The most distinctive residue of this binding site is a helical glutamate, the only charged side chain on a face that is otherwise largely nonpolar. The target is a rhodanese domain-containing protein from Streptosporangiales, and the sequence shown may be one domain of it. The binder is a 93-residue, mostly helical minibinder.

Target: MTPGQARAVAEEFFNGVRPLTQALEVVVYGFKDGYVAWGREPGPEDPFTPPDIAGSGCIVIDGATGAIAIRPLLSPETVAAQWPG

Starting binder: SPKEIMKQIYKAKMESQLSSVSEEDKKELMKMFDDVLEDPEEYAEKFIDRLEEILSKYKNVDIKPFKLILEDLRKKFITGDYSFLFPFANLNQ

Here is the predicted structure of the unmutated complex.
Amino acid sequence: MTPGQARAVAEEFFNGVRPLTQALEVVVYGFKDGYVAWGREPGPEDPFTPPDIAGSGCIVIDGATGAIAIRPLLSPETVAAQWPG
Amino acid sequence: SPKEIMKQIYKAKMESQLSSVSEEDKKELMKMFDDVLEDPEEYAEKFIDRLEEILSKYKNVDIKPFKLILEDLRKKFITGDYSFLFPFANLNQ
């Protein structure tokens, strides 16, 4: 799976039913086994700071299969290090 | 395959909406949702009927987000439009 495909998957997951006025900013982090992606409110400050939106979570996209797992919203480095656990 | 990726997206979307229901109810609904993913026109009504029945046990769970996900899935199935998975699909011509 390419980074572009992973972004498209994440965009559809987080924004697929959202109107443009409520669209989240999707951030994608690549690692050796796939991608970690999350959505955040469009913000002026730091695009790599995890959002403070409670209950949102992040997803991990398996680079080989495209399988999606929902994980707690932690730093992408932490989520990737714990993967597949 | 694009169809399998689409199924993974909608499966994850549906599962994320069930975070406040019991694991037993989530497991039952997700098994039924697998059928919806194979044939939305045949199984979507059965899924909604069971979902309403289960959600009646949870007084604060709104069914509207579930219906939005199903409507979006049905649109994708009817049109066969998986183009959202191919932002670089012109590399496949």
């Amino acid at each position: 799976m390419t980074p572009g495909q992973a972004r498209a998957v994440a965009e559809e997951f987080f924004n697929g039913v959202r109107p443009l006025t409520q669209a989240l900013e999707v951030v994608v982090y690549g690692f050796k086994d796939g991608y970690v992606a999350w959505g955040r409110e469009p913000g002026p400050e730091d695009p790599f700071t995890p959002p403070d939106i409670a209950g949102s979570g992040c997803i991990v996209i398996d680079g080989a299969t495209g399988a999606i797992a929902i994980r707690p919203l932690l730093s992408p480095e932490t989520v990737a290090a714990q993967w597949p656990g | 395959s694009p169809k399998e990726i689409m199924k993974q997206i909608y499966k994850a979307k549906m599962e994320s909406q069930l975070s406040s229901v019991s694991e037993e109810d989530k497991k039952e609904l997700m098994k039924m949702f697998d059928d919806v993913l194979e044939d939305p026109e045949e199984y979507a009504e059965k899924f909604i009927d069971r979902l309403e029945e289960i959600l009646s046990k949870y007084k604060n769970v709104d069914i509207k987000p579930f219906k939005l996900i199903l409507e979006d899935l049905r649109k994708k199935f009817i049109t066969g439009d998986y183009s959202f998975l191919f932002p670089f699909a012109n590399l496949n011509q």

The glutamate is target E12. Around it lie V9 and F13 on the same helix, V17 in a loop, and the strand residues A67, I68 and I70. In the starting design, helix 1 of the binder lay along this surface, with helix 4 and the C-terminal loop beside it. Interfaces were modelled and binding effects were computed from those models, not measured, so whether any design really binds is unknown. Each mutant was compared with the reference, the best design so far.

## S16F with D49K

This mutant put phenylalanine at binder position 16 in helix 1 and lysine at position 49 in helix 3. The calculation rated it on a par with the reference, which was kept. S16 had only grazed target F13 and I70, whereas F16 lay firmly against both. Position 49 had no steady contact before or after. The fuller contact at 16 suited a nonpolar patch, but the contacts do not show why it brought no predicted gain.

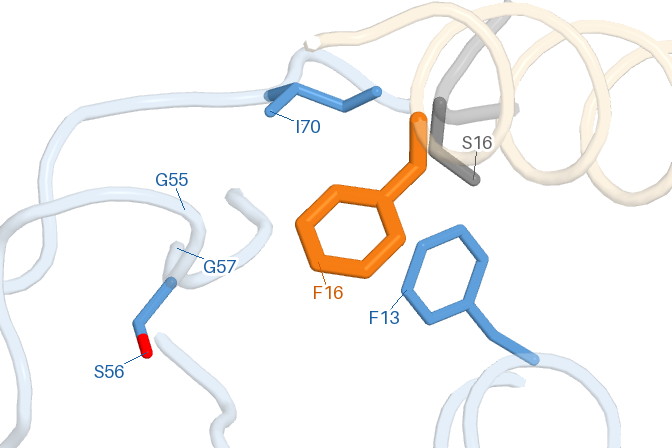
S16F beside target F13, G57 and I70, with the old side chain in gray, the new one in orange and the target's residues in blue. Here and below, any dashes link polar atoms that lie close in one sampled model; a bond that most other predictions lack is treated as absent in the text.

## K13F with F84M

Here helix 1 lost a lysine to phenylalanine, and the C-terminal loop exchanged phenylalanine for methionine. The pair was predicted to impair binding and was dropped. K13 had hydrogen-bonded to the backbone of target E12 and lain against F13, while F84 had covered E12. The mutant's interface could not be modelled reliably, so its new contacts are unknown. A likely factor is that phenylalanine has neither the charge nor the hydrogen-bonding group of lysine, though F84M may have contributed.

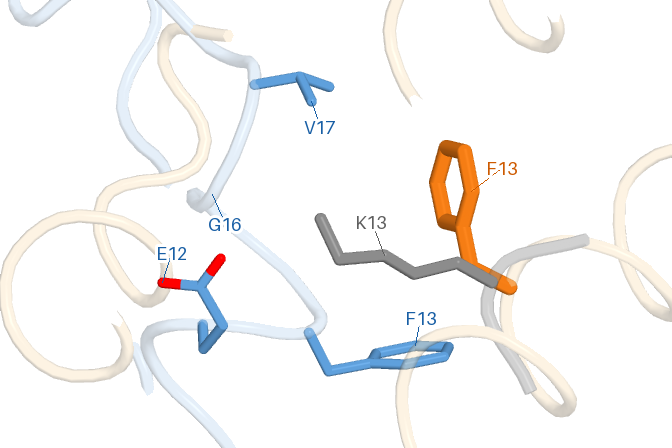
K13F laid onto the earlier design's pose, near target E12, F13, G16 and V17.

## K76S with L85A

The edits were lysine to serine in helix 4 and leucine to alanine in the loop after it. This mutant was expected to be a weaker binder, and the reference stood. K76 had formed a salt bridge with target E12, and L85 had lightly touched Q5, A8 and V9. Serine carries no charge to pair with E12, which probably mattered, but the two edits were not separated and the model gave no dependable placement.

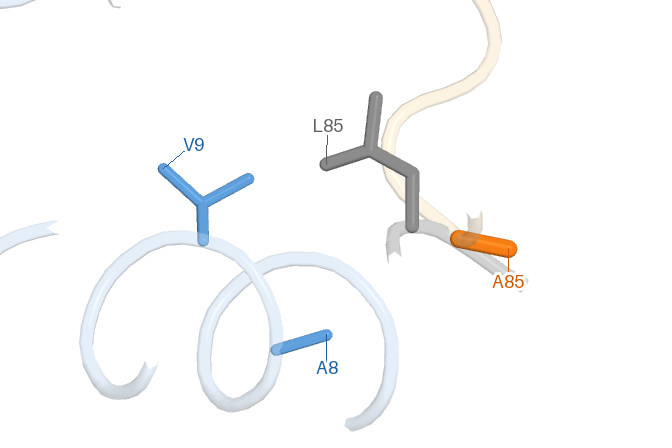
L85A near target A8 and V9.

## Q8R with I9V

Two neighbors in helix 1 changed: glutamine to arginine, and isoleucine to the slightly smaller valine. The calculation disfavored the mutant, so neither edit was carried forward. Q8 had rested on target A67 and I68; I9 had reached V9, E12, F13 and I68. Arginine may have brought an unpaired charge to a nonpolar stretch. Without a trustworthy model of the new interface, that remains a guess.

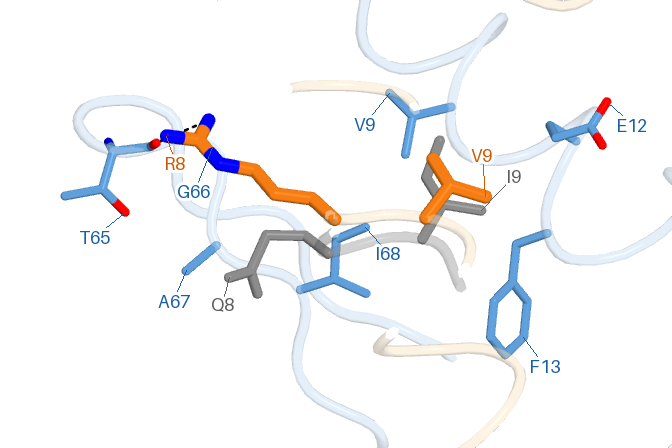
Q8R and I9V near target V9, E12, F13, A67 and I68.

## I5K

Isoleucine 5, near the start of helix 1, became lysine. The edit was predicted to reduce affinity, and the reference was unchanged. I5 had made only light contact with target M1 and V9, both nonpolar. Lysine gives up that nonpolar character and needs a polar partner in return; perhaps it found none here. The mutant's pose was too uncertain to tell.

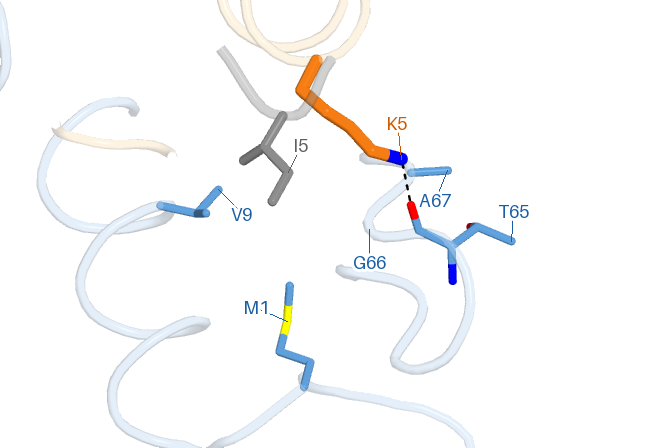
I5K near target M1, V9, G66 and A67.

## I9V with L68I

Valine was placed at position 9 again, this time with leucine 68 in helix 4 changed to isoleucine. No real change in binding was predicted, and the reference stayed. V9 of the binder kept all of I9's contacts: target V9, E12, F13 and I68. I68 of the binder pressed more fully on target V17 than L68 had. Both edits swapped one nonpolar side chain for another, which fits the neutral result, although opposing effects could have cancelled.

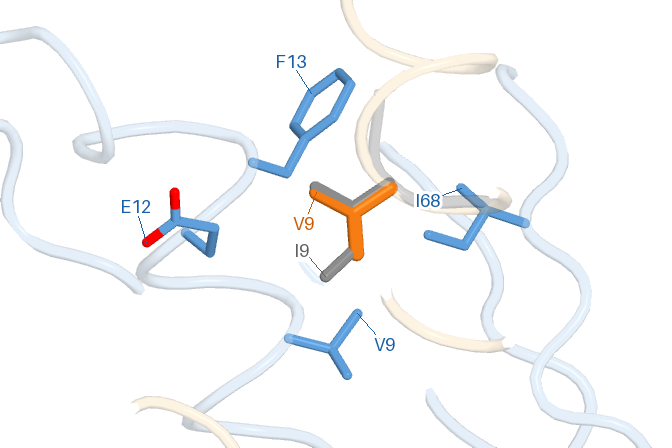
I9V beside target V9, E12, F13 and I68.

## K13R with D72V

Lysine 13 became arginine, and aspartate 72 in helix 4 became valine. Together they were predicted to improve binding by a large margin, and this mutant became the new reference. R13 kept its place against target F13 but lost the hydrogen bond to the backbone of E12. D72 had sat close to E12, acid near acid; V72 removed that likely repulsion and still covered V17. Relief of like charge is the plainest explanation, but the edits were never tested apart. Q8 also lost its contacts with A67 and I68, so the gain was not simply one of added contact.

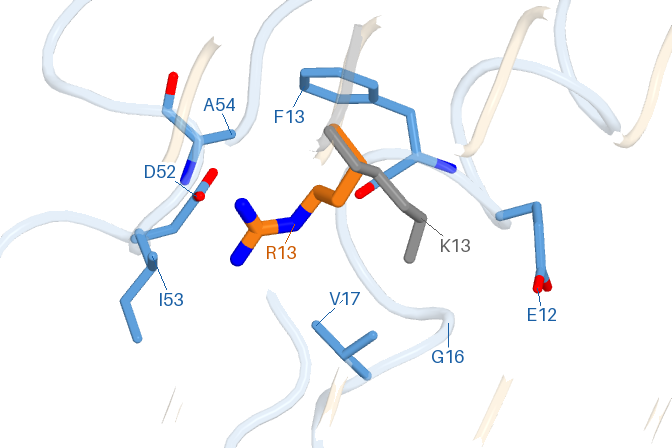
K13R near target E12, F13, G16 and V17.

## I9P with L85I

Proline replaced isoleucine in helix 1, and isoleucine replaced leucine in the loop. The mutant was expected to bind more weakly, so the reference held. P9 still touched target V9, E12, F13 and I68, while position 85 lost its light contact with A8 and E12. Since proline is a poor fit inside a helix, strain there may explain a loss that the contacts at position 9 do not show.

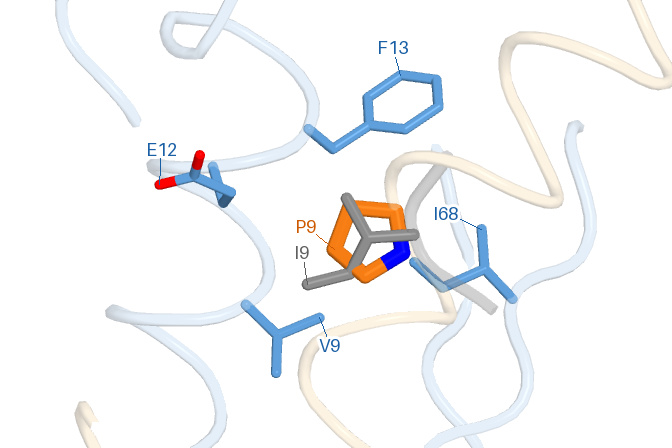
I9P beside target V9, E12, F13 and I68.

## S16F

The serine-to-phenylalanine edit returned, now without D49K and on the newer reference. This time it was expected to enhance affinity, and it was carried forward. S16 had barely met target F13 and I70; F16 covered both and reached G57. A large aromatic side chain suits such a nonpolar surface, which probably helped. The earlier neutral result came with a different background and a second edit, so the cause of the difference is open.

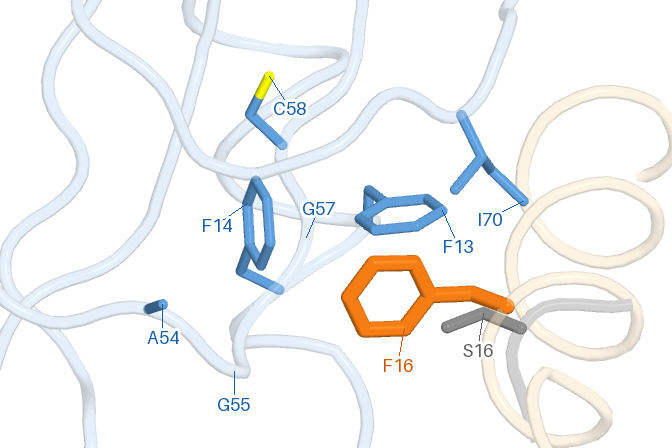
S16F near target F13, G57 and I70.

## Q17M with F84Y

Glutamine 17 in helix 1 became methionine, and phenylalanine 84 became tyrosine. The calculation strongly disfavored this pair, and the reference was retained. Position 17 had no steady target contact in either form, and Y84 still lay on E12. The changes appeared elsewhere: F16 lost G57, E15 lost I70, P87 lost Q5, and binder R13 came close to target R18. That meeting of like charges may have added to the loss, but neither edit can be singled out.

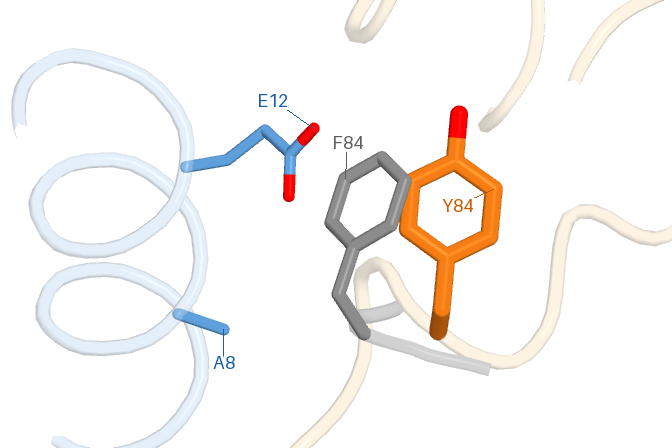
F84Y near target A8 and E12.

## I69M

Isoleucine 69 in helix 4 became methionine. This single edit was predicted to impair binding and was not kept. Both side chains rested on target V17, and R13 even gained a hydrogen bond to the backbone of F14. The contact list therefore does not explain the drop. One possibility is that methionine, being more flexible, gives up more freedom when held at the interface.

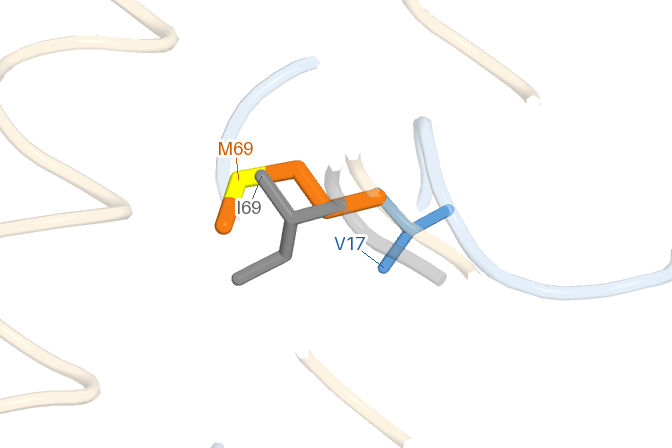
I69M beside target V17.

## P65E with I69M

Methionine at 69 was tried again, with proline 65 in helix 4 changed to glutamate. The mutant was disfavored by the calculation, leaving the reference in place. Position 65 had no steady target contact before or after, and M69 again lay on V17. The result agrees with that of I69M alone, so the methionine may account for it, but any effect of P65E is unresolved.

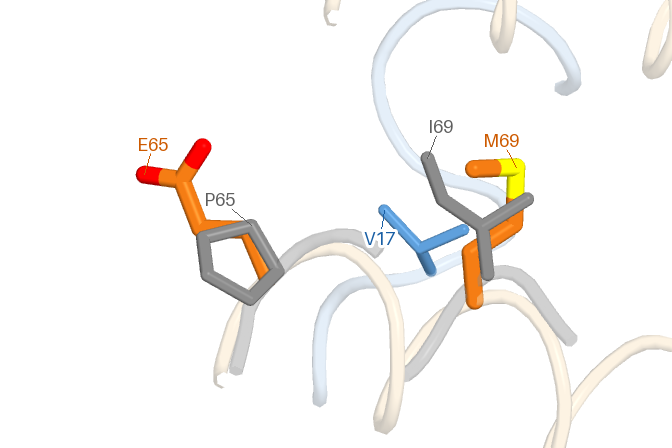
I69M and P65E, with target V17.

## E23S with F84Y

Glutamate 23 in helix 2 became serine, alongside a second use of tyrosine at 84. Affinity was again expected to fall, and the reference was not replaced. Position 23 made no steady target contact. Y84 kept its place on E12 and added a hydrogen bond to it, yet P87 lost contact with G4 and A8. The new bond evidently did not make up for the other changes, whose source the paired edits leave unclear.

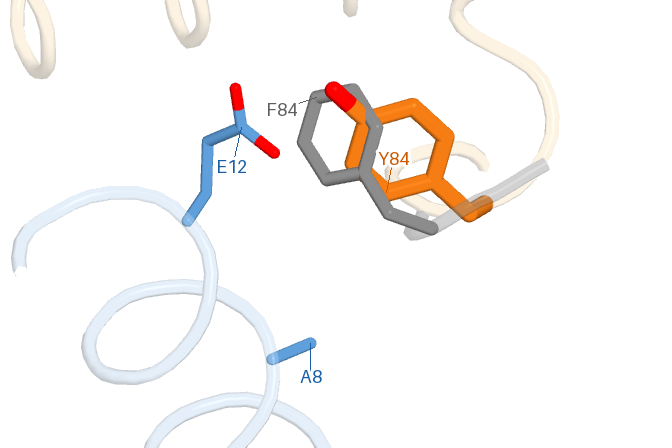
F84Y near target A8 and E12.

## I5K with S19G

Lysine was placed at position 5 once more, now with serine 19, in the loop after helix 1, changed to glycine. The mutant was predicted to be a stronger binder and became the reference. I5 had no steady contact in the previous reference, whereas K5 hydrogen-bonded to the backbone of target G66. Position 19 touched nothing in either form. The polar partner found by lysine is a reasonable explanation, but S19G and the altered background may also have mattered, since I5K alone had fared worse on the starting design.

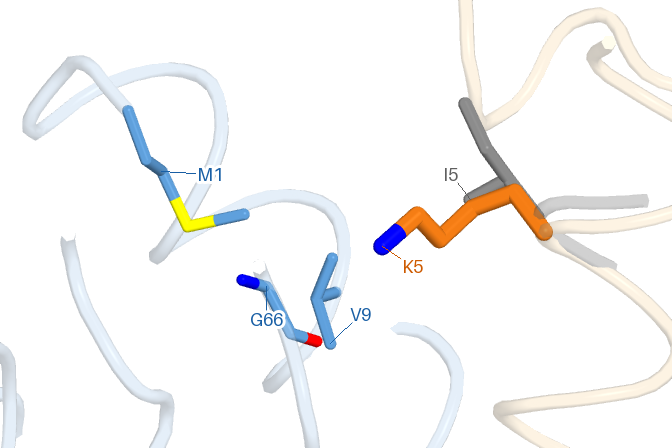
I5K near target M1, V9 and G66.

## A12L with D34E

Alanine 12 in helix 1 became leucine, and aspartate 34 in helix 2 became glutamate. A large loss of affinity was predicted, and the reference remained. A12 had fitted against target F13 and I68; L12 met I68 and I70 but no longer F13, and Q8 lost its hydrogen bond to the backbone of G66. The bulkier leucine may have disturbed a close fit. Position 34 had no steady target contact.

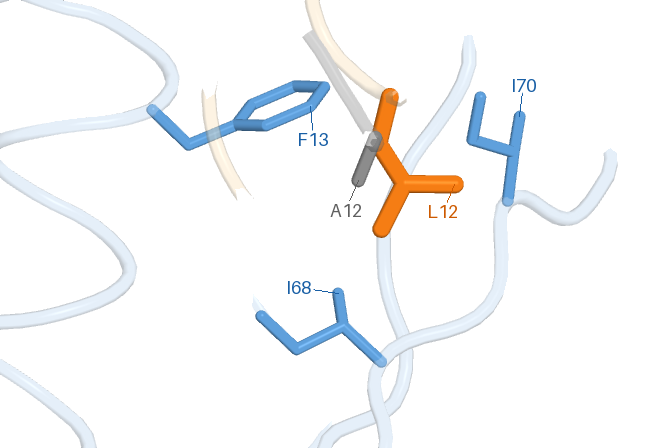
A12L beside target F13, I68 and I70.

## M14F with F88G

Methionine 14 in helix 1 became phenylalanine, and phenylalanine 88 in the C-terminal loop became glycine. This combination was expected to be a weaker binder and was set aside. F88 had covered target M1, Q5 and V9, and G88 touched none of them. Glycine has no side chain to fill that space, a probable reason for the loss. Position 14 had no steady contact in either form, though M14F was not tested alone.

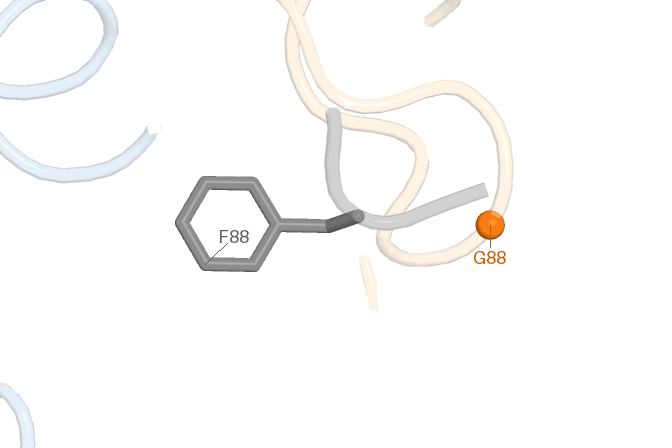
F88G, with the old binder laid onto the new pose and no target residue close enough to be drawn.

## The overall best and what the target wants

The best design was the I5K and S19G mutant, which also carried K13R, D72V and S16F. It was predicted to bind far better than the starting design.

Final binder: SPKEKMKQIYKARMEFQLGSVSEEDKKELMKMFDDVLEDPEEYAEKFIDRLEEILSKYKNVDIKPFKLILEVLRKKFITGDYSFLFPFANLNQ

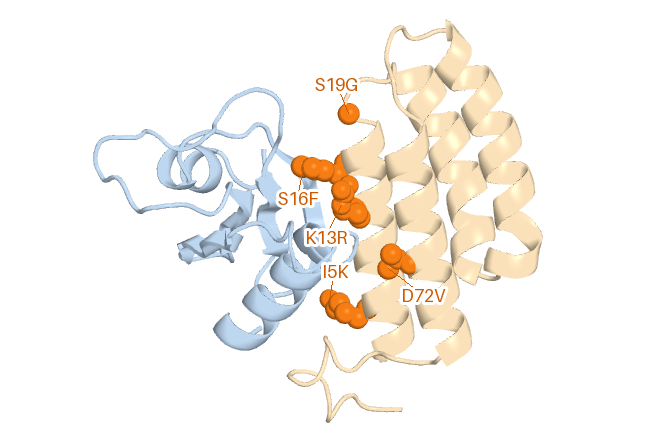
The whole final complex, target in pale blue and binder in pale orange, with the side chains that differ from the start shown as orange spheres.

The predictions favor a helix 1 that is nonpolar where it meets F13, I68 and I70. Position 16 favored phenylalanine in the later background, position 12 a small alanine, and position 9 isoleucine. Valine at 9 was neutral in one pair and part of a weaker one, while proline there is best avoided. Along the edges of this helix, polar groups suited the site: lysine at 5 and glutamine at 8 both reached the backbone of G66, though lysine's benefit depended on context.

E12 appears to want positive charge nearby and no acid. K76 kept its salt bridge in the best design, arginine served at 13, and the large gain came when D72 gave way to valine, together with K13R. Y10, never varied, also hydrogen-bonded to E12.

V17 favored compact nonpolar side chains from helix 4, with isoleucine preferred to methionine at 69. In the C-terminal loop, phenylalanine at 84 and 88 looks worth keeping: every replacement tried came in a weaker pair, so the evidence is suggestive, not isolated. Mere contact was a poor guide, since several mutants kept theirs and were still predicted to bind less well.